# Substitutions in a minibinder against an AbiEi antitoxin

The target is the transcriptional regulator AbiEi, a type IV toxin-antitoxin system antitoxin from Bacteroidota.

Target sequence: MIEFVMATDFIYRLYRDKRTVFTLQEIGMLTDEPDFTRLRQRIHYFVKKGRLKNLRRGIYSKEEYSPEELACKIYAPSYISLEYVLQKSGVIFQYSSQITAVSYLSRIIEVDGISLQYRKIKNNILYDVTGINRNDSGINIASPERAFLDCLYLNKRITPGSVHNLNKDIIRKMILLYKSETLKKSAEIFF

Starting binder: MSRREWEWFYERMSPKAKKRFDKAAEELEEAGVDVDELLDKQKPYINTSESLLYVIEVMAELAQ

Predicted structure:
């Protein structure tokens, strides 16, 4: 009786949360289970039952999950930016399923068939939220203008199809956060 | 009593990690920063005890 009630409450607490990807500690918080041994045992049970997935060590998901949440969860802090954002917003015409992000480290990984690329950027840029939507659903994603500047700042070659879709006034203000004369010169080529 | 999500992660820190956190929090408060409001705004970046400690130490560094 008590074991069944606790198991039902455990999975209910996770599934009522709007997030779809969690760290071990987030699951402990959401299910109010401070004992990591019991926590891991309960997680293992639901992974065996197919109600949760273990995507990599310490990272768990619901049966259906958001790859964008995964990208922001594996290495925190991070935000989705660069080619992924530019492609989706029509600034570049290059197709790729790879999710690209900016973070405190540089890494290329594959998780559950999803390719993820992280590019390191210094903390004063990483923690400046200008042009980044950092919502409570666990997805941090740059605007096209922020992604464009991140690309230029990180010396990524861009052959843009539609830079006129970017707001020049926003870029002129936003570029100041990078404190880089080289970036200013690089951006002038396009405007 | 309202409990912020970051407090759960703080409670799981080792004693040494808690001392580092407390030092960074004190530095922020001395700089006039409301630590509770700061950590609430940085919530999207906080998902473990380690990320919480990293966030507050970086924020203390940037405030100087």
């Amino acid at each position: 009786m008590i074991e069944f009630v606790m198991a039902t409450d455990f999975i209910y607490r996770l599934y009522r949360d709007k997030r779809t990807v969690f760290t071990l500690q987030e699951i402990g918080m959401l299910t109010d289970e401070p004992d990591f041994t019991r926590l891991r045992q309960r997680i293992h049970y639901f992974v065996k039952k197919g109600r949760l997935k273990n995507l990599r060590r310490g990272i768990y998901s619901k049966e259906e999950y958001s790859p964008e949440e995964l990208a922001c969860k594996i290495y925190a802090p991070s935000y989705i930016s660069l080619e992924y954002v530019l492609q989706k917003s029509g600034v570049i015409f290059q197709y790729s399923s790879q999710i690209t992000a900016v973070s405190y480290l540089s890494r290329i990984i594959e998780v559950d068939g999803i390719s993820l690329q992280y590019r390191k950027i210094k903390n004063n840029i990483l923690y400046d939220v200008t042009g980044i939507n950092r919502n409570d659903s666990g997805i941090n994603i740059a605007s096209p203008e922020r992604a464009f500047l991140d690309c230029l700042y990180l010396n990524k070659r861009i052959t843009p199809g539609s830079v006129h879709n970017l707001n020049k006034d926003i870029i002129r203000k936003m570029i100041l956060l990078y404190k880089s004369e080289t970036l200013k010169k690089s951006a002038e080529i396009f405007f | 009593m309202s409990r912020r999500e970051w407090e759960w992660f703080y409670e799981r820190m080792s004693p040494k990690a808690k001392k580092r956190f407390d030092k960074a929090a004190e530095e922020l408060e001395e700089a006039g920063v409301d630590v509770d409001e700061l950590l609430d705004k940085q919530k999207p970046y906080i998902n473990t005890s380690e990320s919480l400690l990293y966030v507050i130490e970086v924020m203390a560094e940037l405030a100087q």

All structures and outcomes here are computed predictions, untested by experiment.

## Y45R

Does Y45R reduce the binder's predicted hold on the target? Yes, greatly. Binder Tyr45, in helix 3, lies against target Pro77, Tyr127 and Arg134 and hydrogen-bonds to the Leu126 backbone. The mutant cannot be placed reliably. Losing the ring and bringing a positive charge near Arg134 probably both hurt. The starting design remains the incumbent, the best so far.

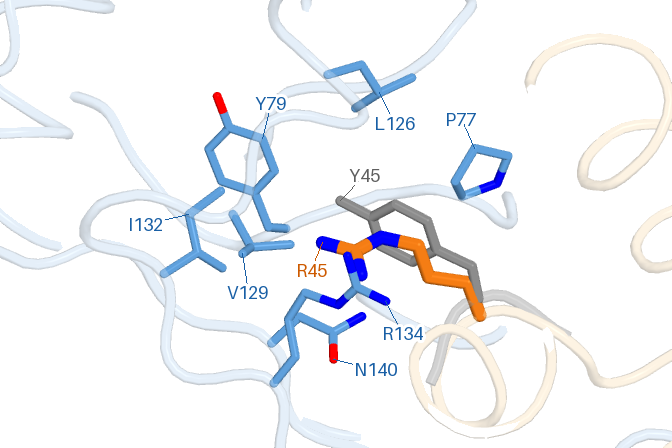
Y45R laid onto the earlier pose, with the old side chain gray, the new one orange, and target residues including Pro77, Leu126 and Arg134 blue. These views use one predicted model apiece and draw its polar contacts as dashes; the text follows the consensus of the predictions, so the two can differ.

## E5V/F9S/Y45V

Would E5V/F9S/Y45V be a gain or a loss for predicted binding? A large loss. In binder helix 1, Glu5 forms a salt bridge with target Arg19, and Phe9 rests on target Gln25, Glu26 and Met29. The mutant gives up a charge and two rings and finds no dependable pose, so no single substitution can be blamed.

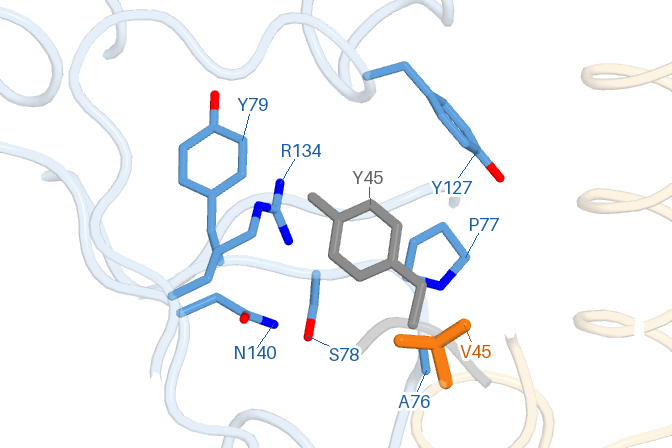
Y45V beside target Pro77, Tyr127 and Arg134.

## E5V/F9V/V58L

Is modelled binding gained or reduced with E5V/F9V/V58L? Sharply reduced. The binder keeps Tyr45 but again loses Glu5 and Phe9, while Val58 in helix 4 is enlarged where it meets target Asn123 and Tyr127. No convincing complex forms. This suggests that helix 1 matters, though Leu58 may contribute.

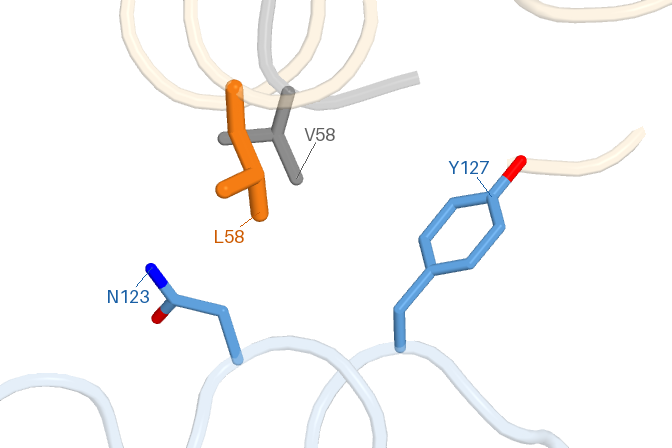
V58L beside target Asn123 and Tyr127.

## S49P

Does S49P loosen the predicted hold? Yes, it does. Binder Ser49, at the start of helix 4, hydrogen-bonds to target Gln25 through both backbone and side chain. Proline only leans against Gln25. It has neither an amide hydrogen nor a hydroxyl, which probably explains the loss.

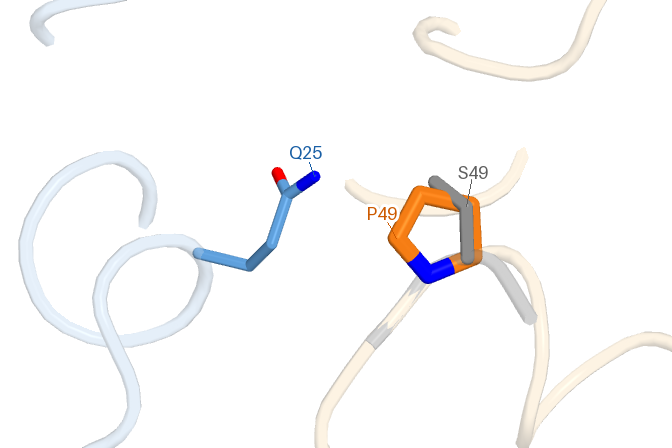
S49P beside target Gln25.

## K41A/Y45F

Would K41A/Y45F be a gain or a loss for computed binding? A loss. Binder position 41 keeps its backbone hydrogen bond to target Arg134. Phe45 retains the ring's packing and adds target Asn140, but cannot bond to the Leu126 backbone. Either the missing hydroxyl or the missing lysine side chain could be responsible.

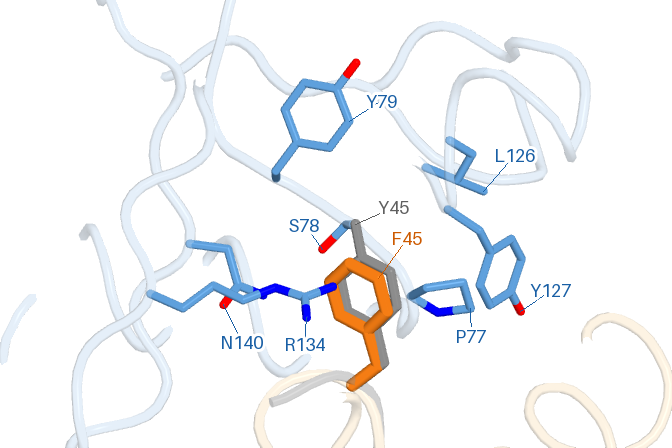
Y45F among target Pro77, Leu126, Tyr127 and Asn140.

## N47T/Y54F

Is predicted binding gained or reduced with N47T/Y54F? Gained. In the binder's loop, Thr47 keeps the backbone hydrogen bond to target Thr23 and the packing against Glu26 and Lys73. In helix 4, Phe54 stays on target Pro77 and trades a hydrogen bond to Asn123 for contact with Tyr104. A nonpolar ring may suit that patch, although neither substitution is isolated. Both enter the incumbent.

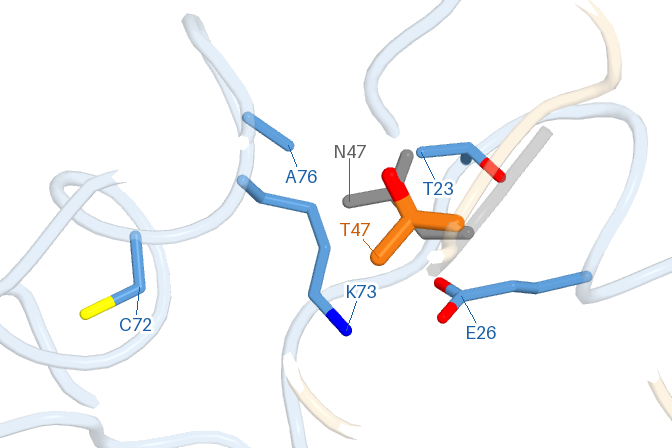
N47T beside target Thr23, Glu26 and Lys73.

## E7R/Q42P/T47N

Does E7R/Q42P/T47N weaken the modelled hold? Yes, severely. Binder position 7 makes no lasting contact, and Asn47 keeps the bond to target Thr23. Pro42, however, loses glutamine's hydrogen bond to target Arg134, and binder Lys41 and Tyr45 lose their hydrogen bonds too. Proline plausibly distorts helix 3, spreading the damage to its neighbours.

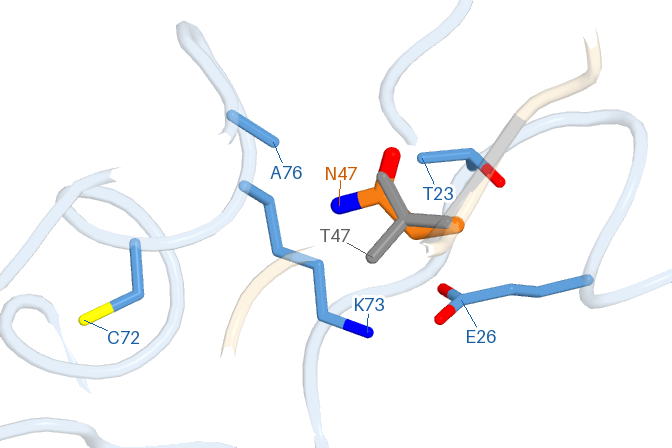
T47N beside target Thr23, Glu26 and Lys73.

## R3L/Q42R/F54W

Would R3L/Q42R/F54W be a gain or a loss for predicted binding? A heavy loss, leaving no trustworthy pose. Binder Arg3 has no steady target partner. Arg42 might repel target Arg134, to which Gln42 bonds, and Trp54 might crowd target Pro77 and Tyr104, but both explanations are conjecture.

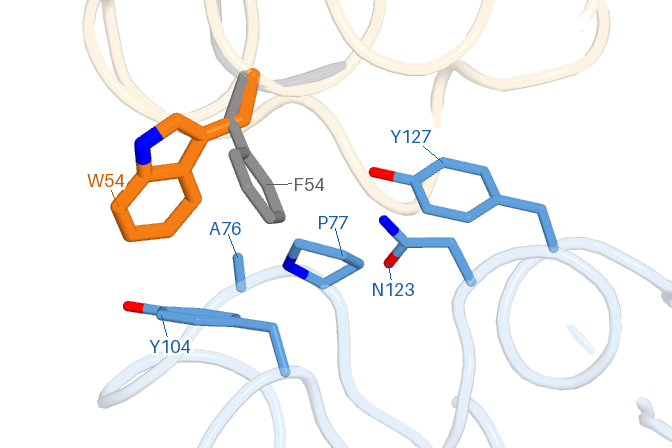
F54W laid onto the earlier pose, near target Pro77, Tyr104 and Tyr127.

## Q42F/P44N/Y45F

Is computed binding gained or reduced with Q42F/P44N/Y45F? Gained. Binder Phe42 exchanges the hydrogen bond to target Arg134 for packing against Tyr127 and Val129. Where Pro44 rested on target Arg134, Asn44 touches Gly138 and hydrogen-bonds to Asn140 and the Asn135 backbone. Binder Phe45 keeps target Pro77 and Tyr127 but loses Leu126 and Arg134. The new contacts apparently outweigh those lost, and all three substitutions join the incumbent.

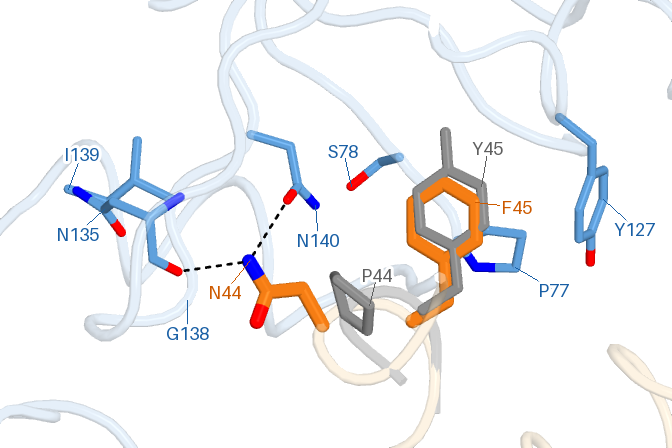
Y45F and P44N among target Pro77, Tyr127, Asn135 and Asn140.

## K41M/S49T

Does K41M/S49T reduce the predicted hold? No, it is about the same. Binder Met41 loses contact with target Val129, and Thr49 loses the side-chain bond to target Gln25. Their backbone hydrogen bonds survive, and binder Trp8 gains a bond to target Asp32, perhaps compensating. The incumbent stays.

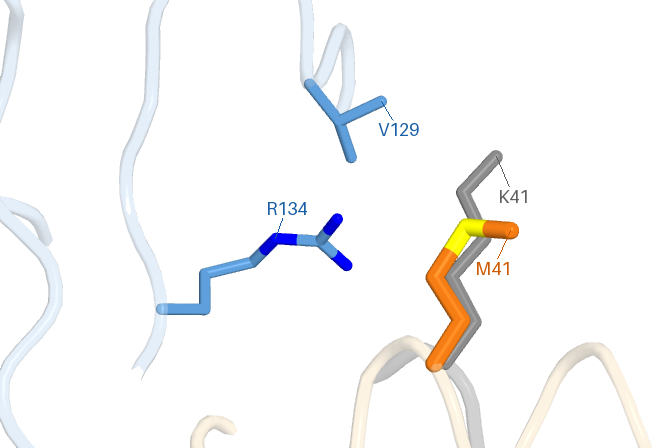
K41M beside target Val129 and Arg134.

## N44M

Would N44M be a gain or a loss for modelled binding? A loss. Binder Met44 settles against target Arg134, abandoning Gly138 and the hydrogen bonds to Asn135 and Asn140. A salt bridge from binder Lys43 to target Asp136 also disappears. This polar site seems to prefer an amide, which can both donate and accept hydrogen bonds.

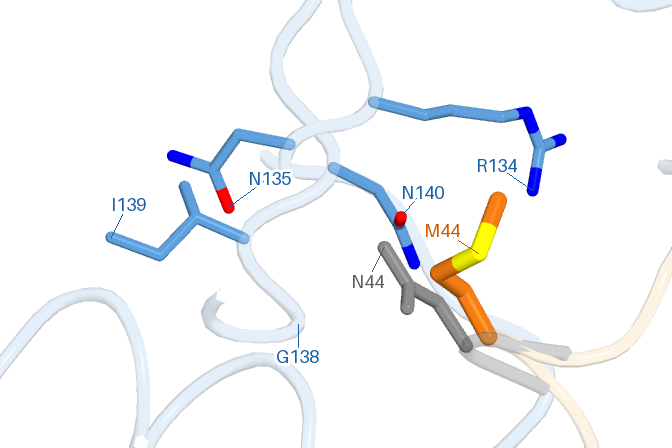
N44M near target Arg134, Asn135 and Asn140.

## F9V/R12P/N44G

Is predicted binding gained or reduced with F9V/R12P/N44G? Greatly reduced, with no reliable placement. The binder loses the Phe9 ring, the Asn44 amide and the Arg12 side chain that touches target Pro34. Proline and glycine also tend to destabilize helices, so the fold may suffer as well.

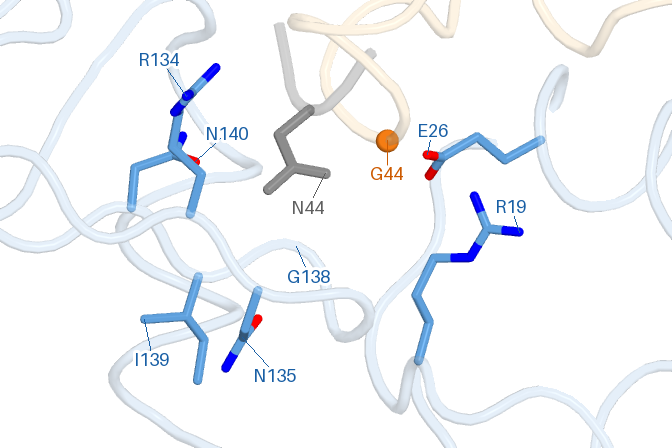
N44G laid onto the earlier pose, near target Asn135, Gly138 and Asn140.

## F54L/V58L

Does F54L/V58L weaken the computed hold? Yes, the hold is reduced. Binder Phe54 sits against target Pro77, whereas Leu54 only grazes Ala76, Pro77 and Tyr127. Binder Leu58 keeps valine's partners, target Asn123 and Tyr127. The lost ring is the likelier cause, though it is not tested alone.

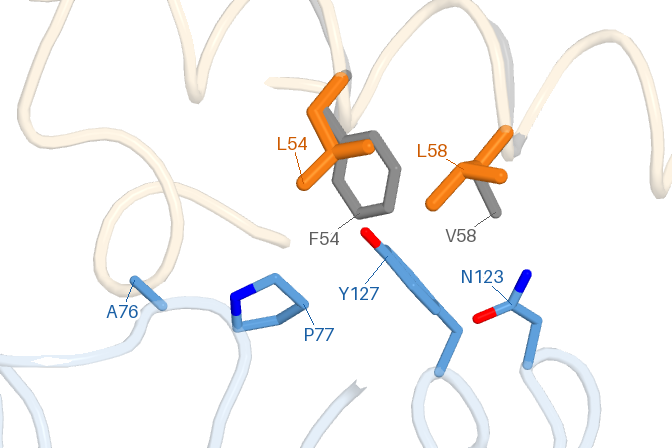
F54L and V58L near target Ala76, Pro77, Asn123 and Tyr127.

## N44I/F45Y

Would N44I/F45Y be a gain or a loss for predicted binding? A loss. Binder Ile44 touches target Gly138 and Asn140 but cannot make asparagine's hydrogen bonds. Tyr45 adds contact with target Ser78 and Asn140 without regaining its bond to Leu126. Like N44M, this points to a need for polar bonding at position 44.

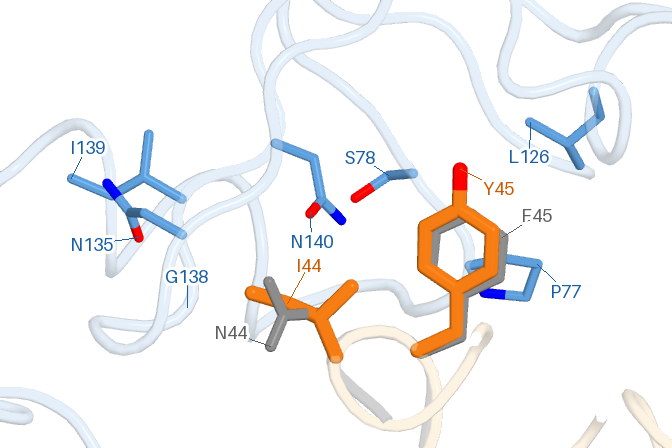
F45Y and N44I among target Pro77, Ser78, Gly138 and Asn140.

## M59A

Is modelled binding gained or reduced with M59A? Reduced. Binder Met59, in helix 4, reaches target Tyr127, while alanine makes no lasting contact. Binder Phe45 also loses touch with Tyr127, suggesting that the long methionine supports a nonpolar cluster around that ring.

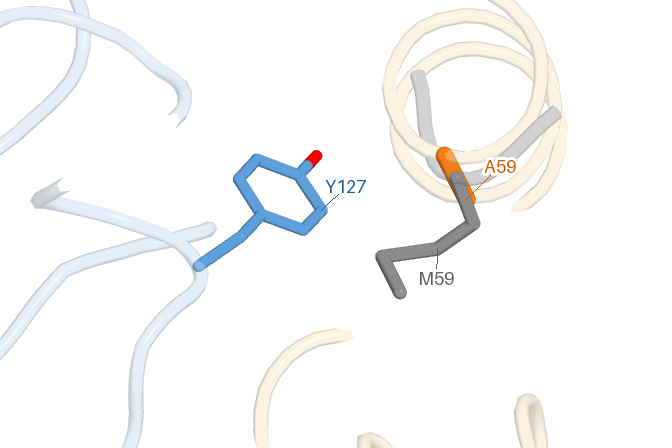
M59A beside target Tyr127.

## T47V

Does T47V loosen the predicted hold? No, it is essentially unaffected. Binder Val47 resembles threonine in shape, keeps the backbone bond to target Thr23 and still meets Glu26 and Lys73. The hydroxyl appears dispensable, but the incumbent retains Thr47.

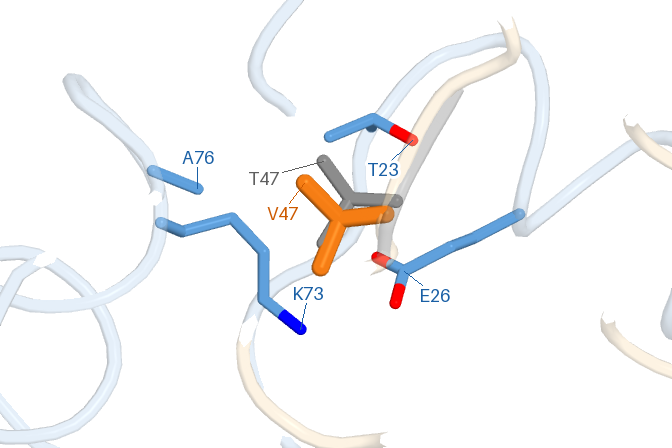
T47V beside target Thr23, Glu26 and Lys73.

## F42Y/T47N

Would F42Y/T47N be a gain or a loss for computed binding? Neither one. Binder Tyr42 still covers target Tyr127 and Val129 and adds a hydrogen bond to the Tyr127 backbone, while Asn47 preserves the bond to target Thr23. The contacts do not explain why the extra bond brings no net benefit. The incumbent is unchanged.

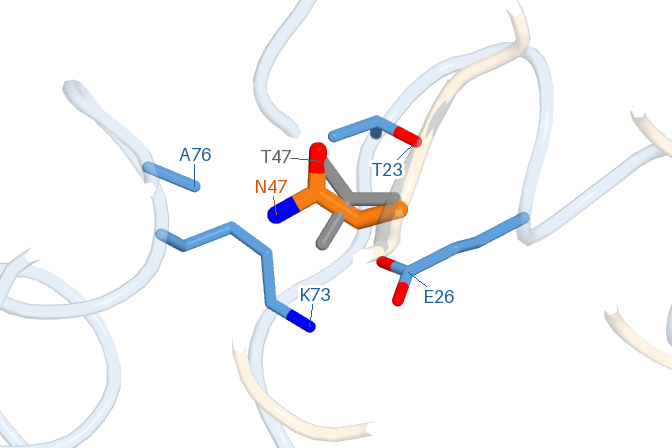
T47N near target Thr23, Glu26 and Lys73.

## V55T

Is predicted binding gained or reduced with V55T? Gained. Binder Thr55, in helix 4, preserves valine's packing against target Tyr127 and adds a hydrogen bond to it. Binder Phe45, Ser51 and Phe54 also pick up target Asn140, Ala76 and Tyr104, respectively. Adding a bonding hydroxyl with little change in shape probably explains the gain, and Thr55 enters the incumbent.

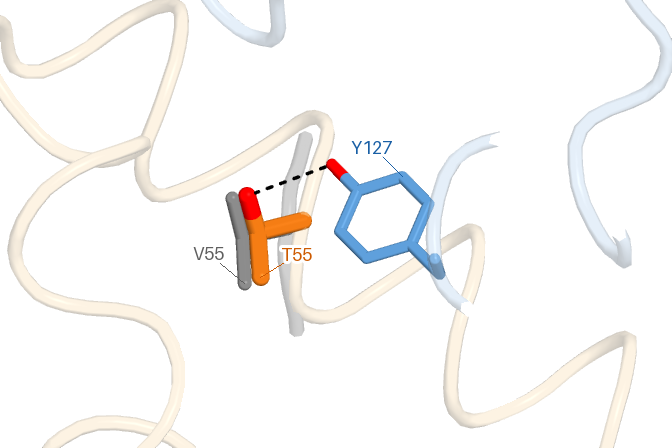
V55T beside target Tyr127.

## What this target wants from a binder

The best design carries Q42F/P44N/Y45F/N47T/Y54F/V55T. It has a confidently modelled interface and is predicted to bind far better than the start.

Final binder: MSRREWEWFYERMSPKAKKRFDKAAEELEEAGVDVDELLDKFKNFITTSESLLFTIEVMAELAQ

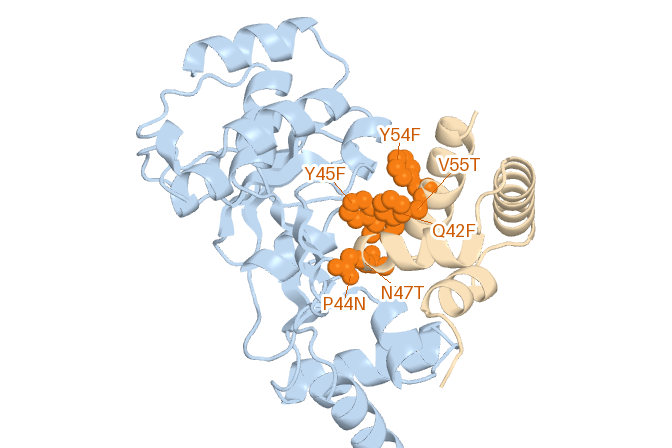
The whole final complex, with the target pale blue, the binder pale orange and the side chains that differ from the start as orange spheres.

The predictions favor surrounding target Tyr127 and nearby Pro77 with aromatic rings at binder positions 42, 45 and 54, supported by nonpolar Val58 and Met59. They also favor polar groups with specific partners: binder Asn44 for target Asn135 and Asn140, Thr55 for target Tyr127, and Ser49 for target Gln25. Binder position 47 bonds through its backbone and appears tolerant of threonine, valine or asparagine.

In binder helix 1, the predictions favor keeping acidic Glu5 near target Arg19 and aromatic Trp8 and Phe9 on target Met29, although that evidence comes only from contacts and combined substitutions. They disfavor arginine at 45, methionine at 44, alanine at 59 and proline at 49. Less directly, they argue against other nonpolar residues at 44 and against new prolines elsewhere in the contacting helices.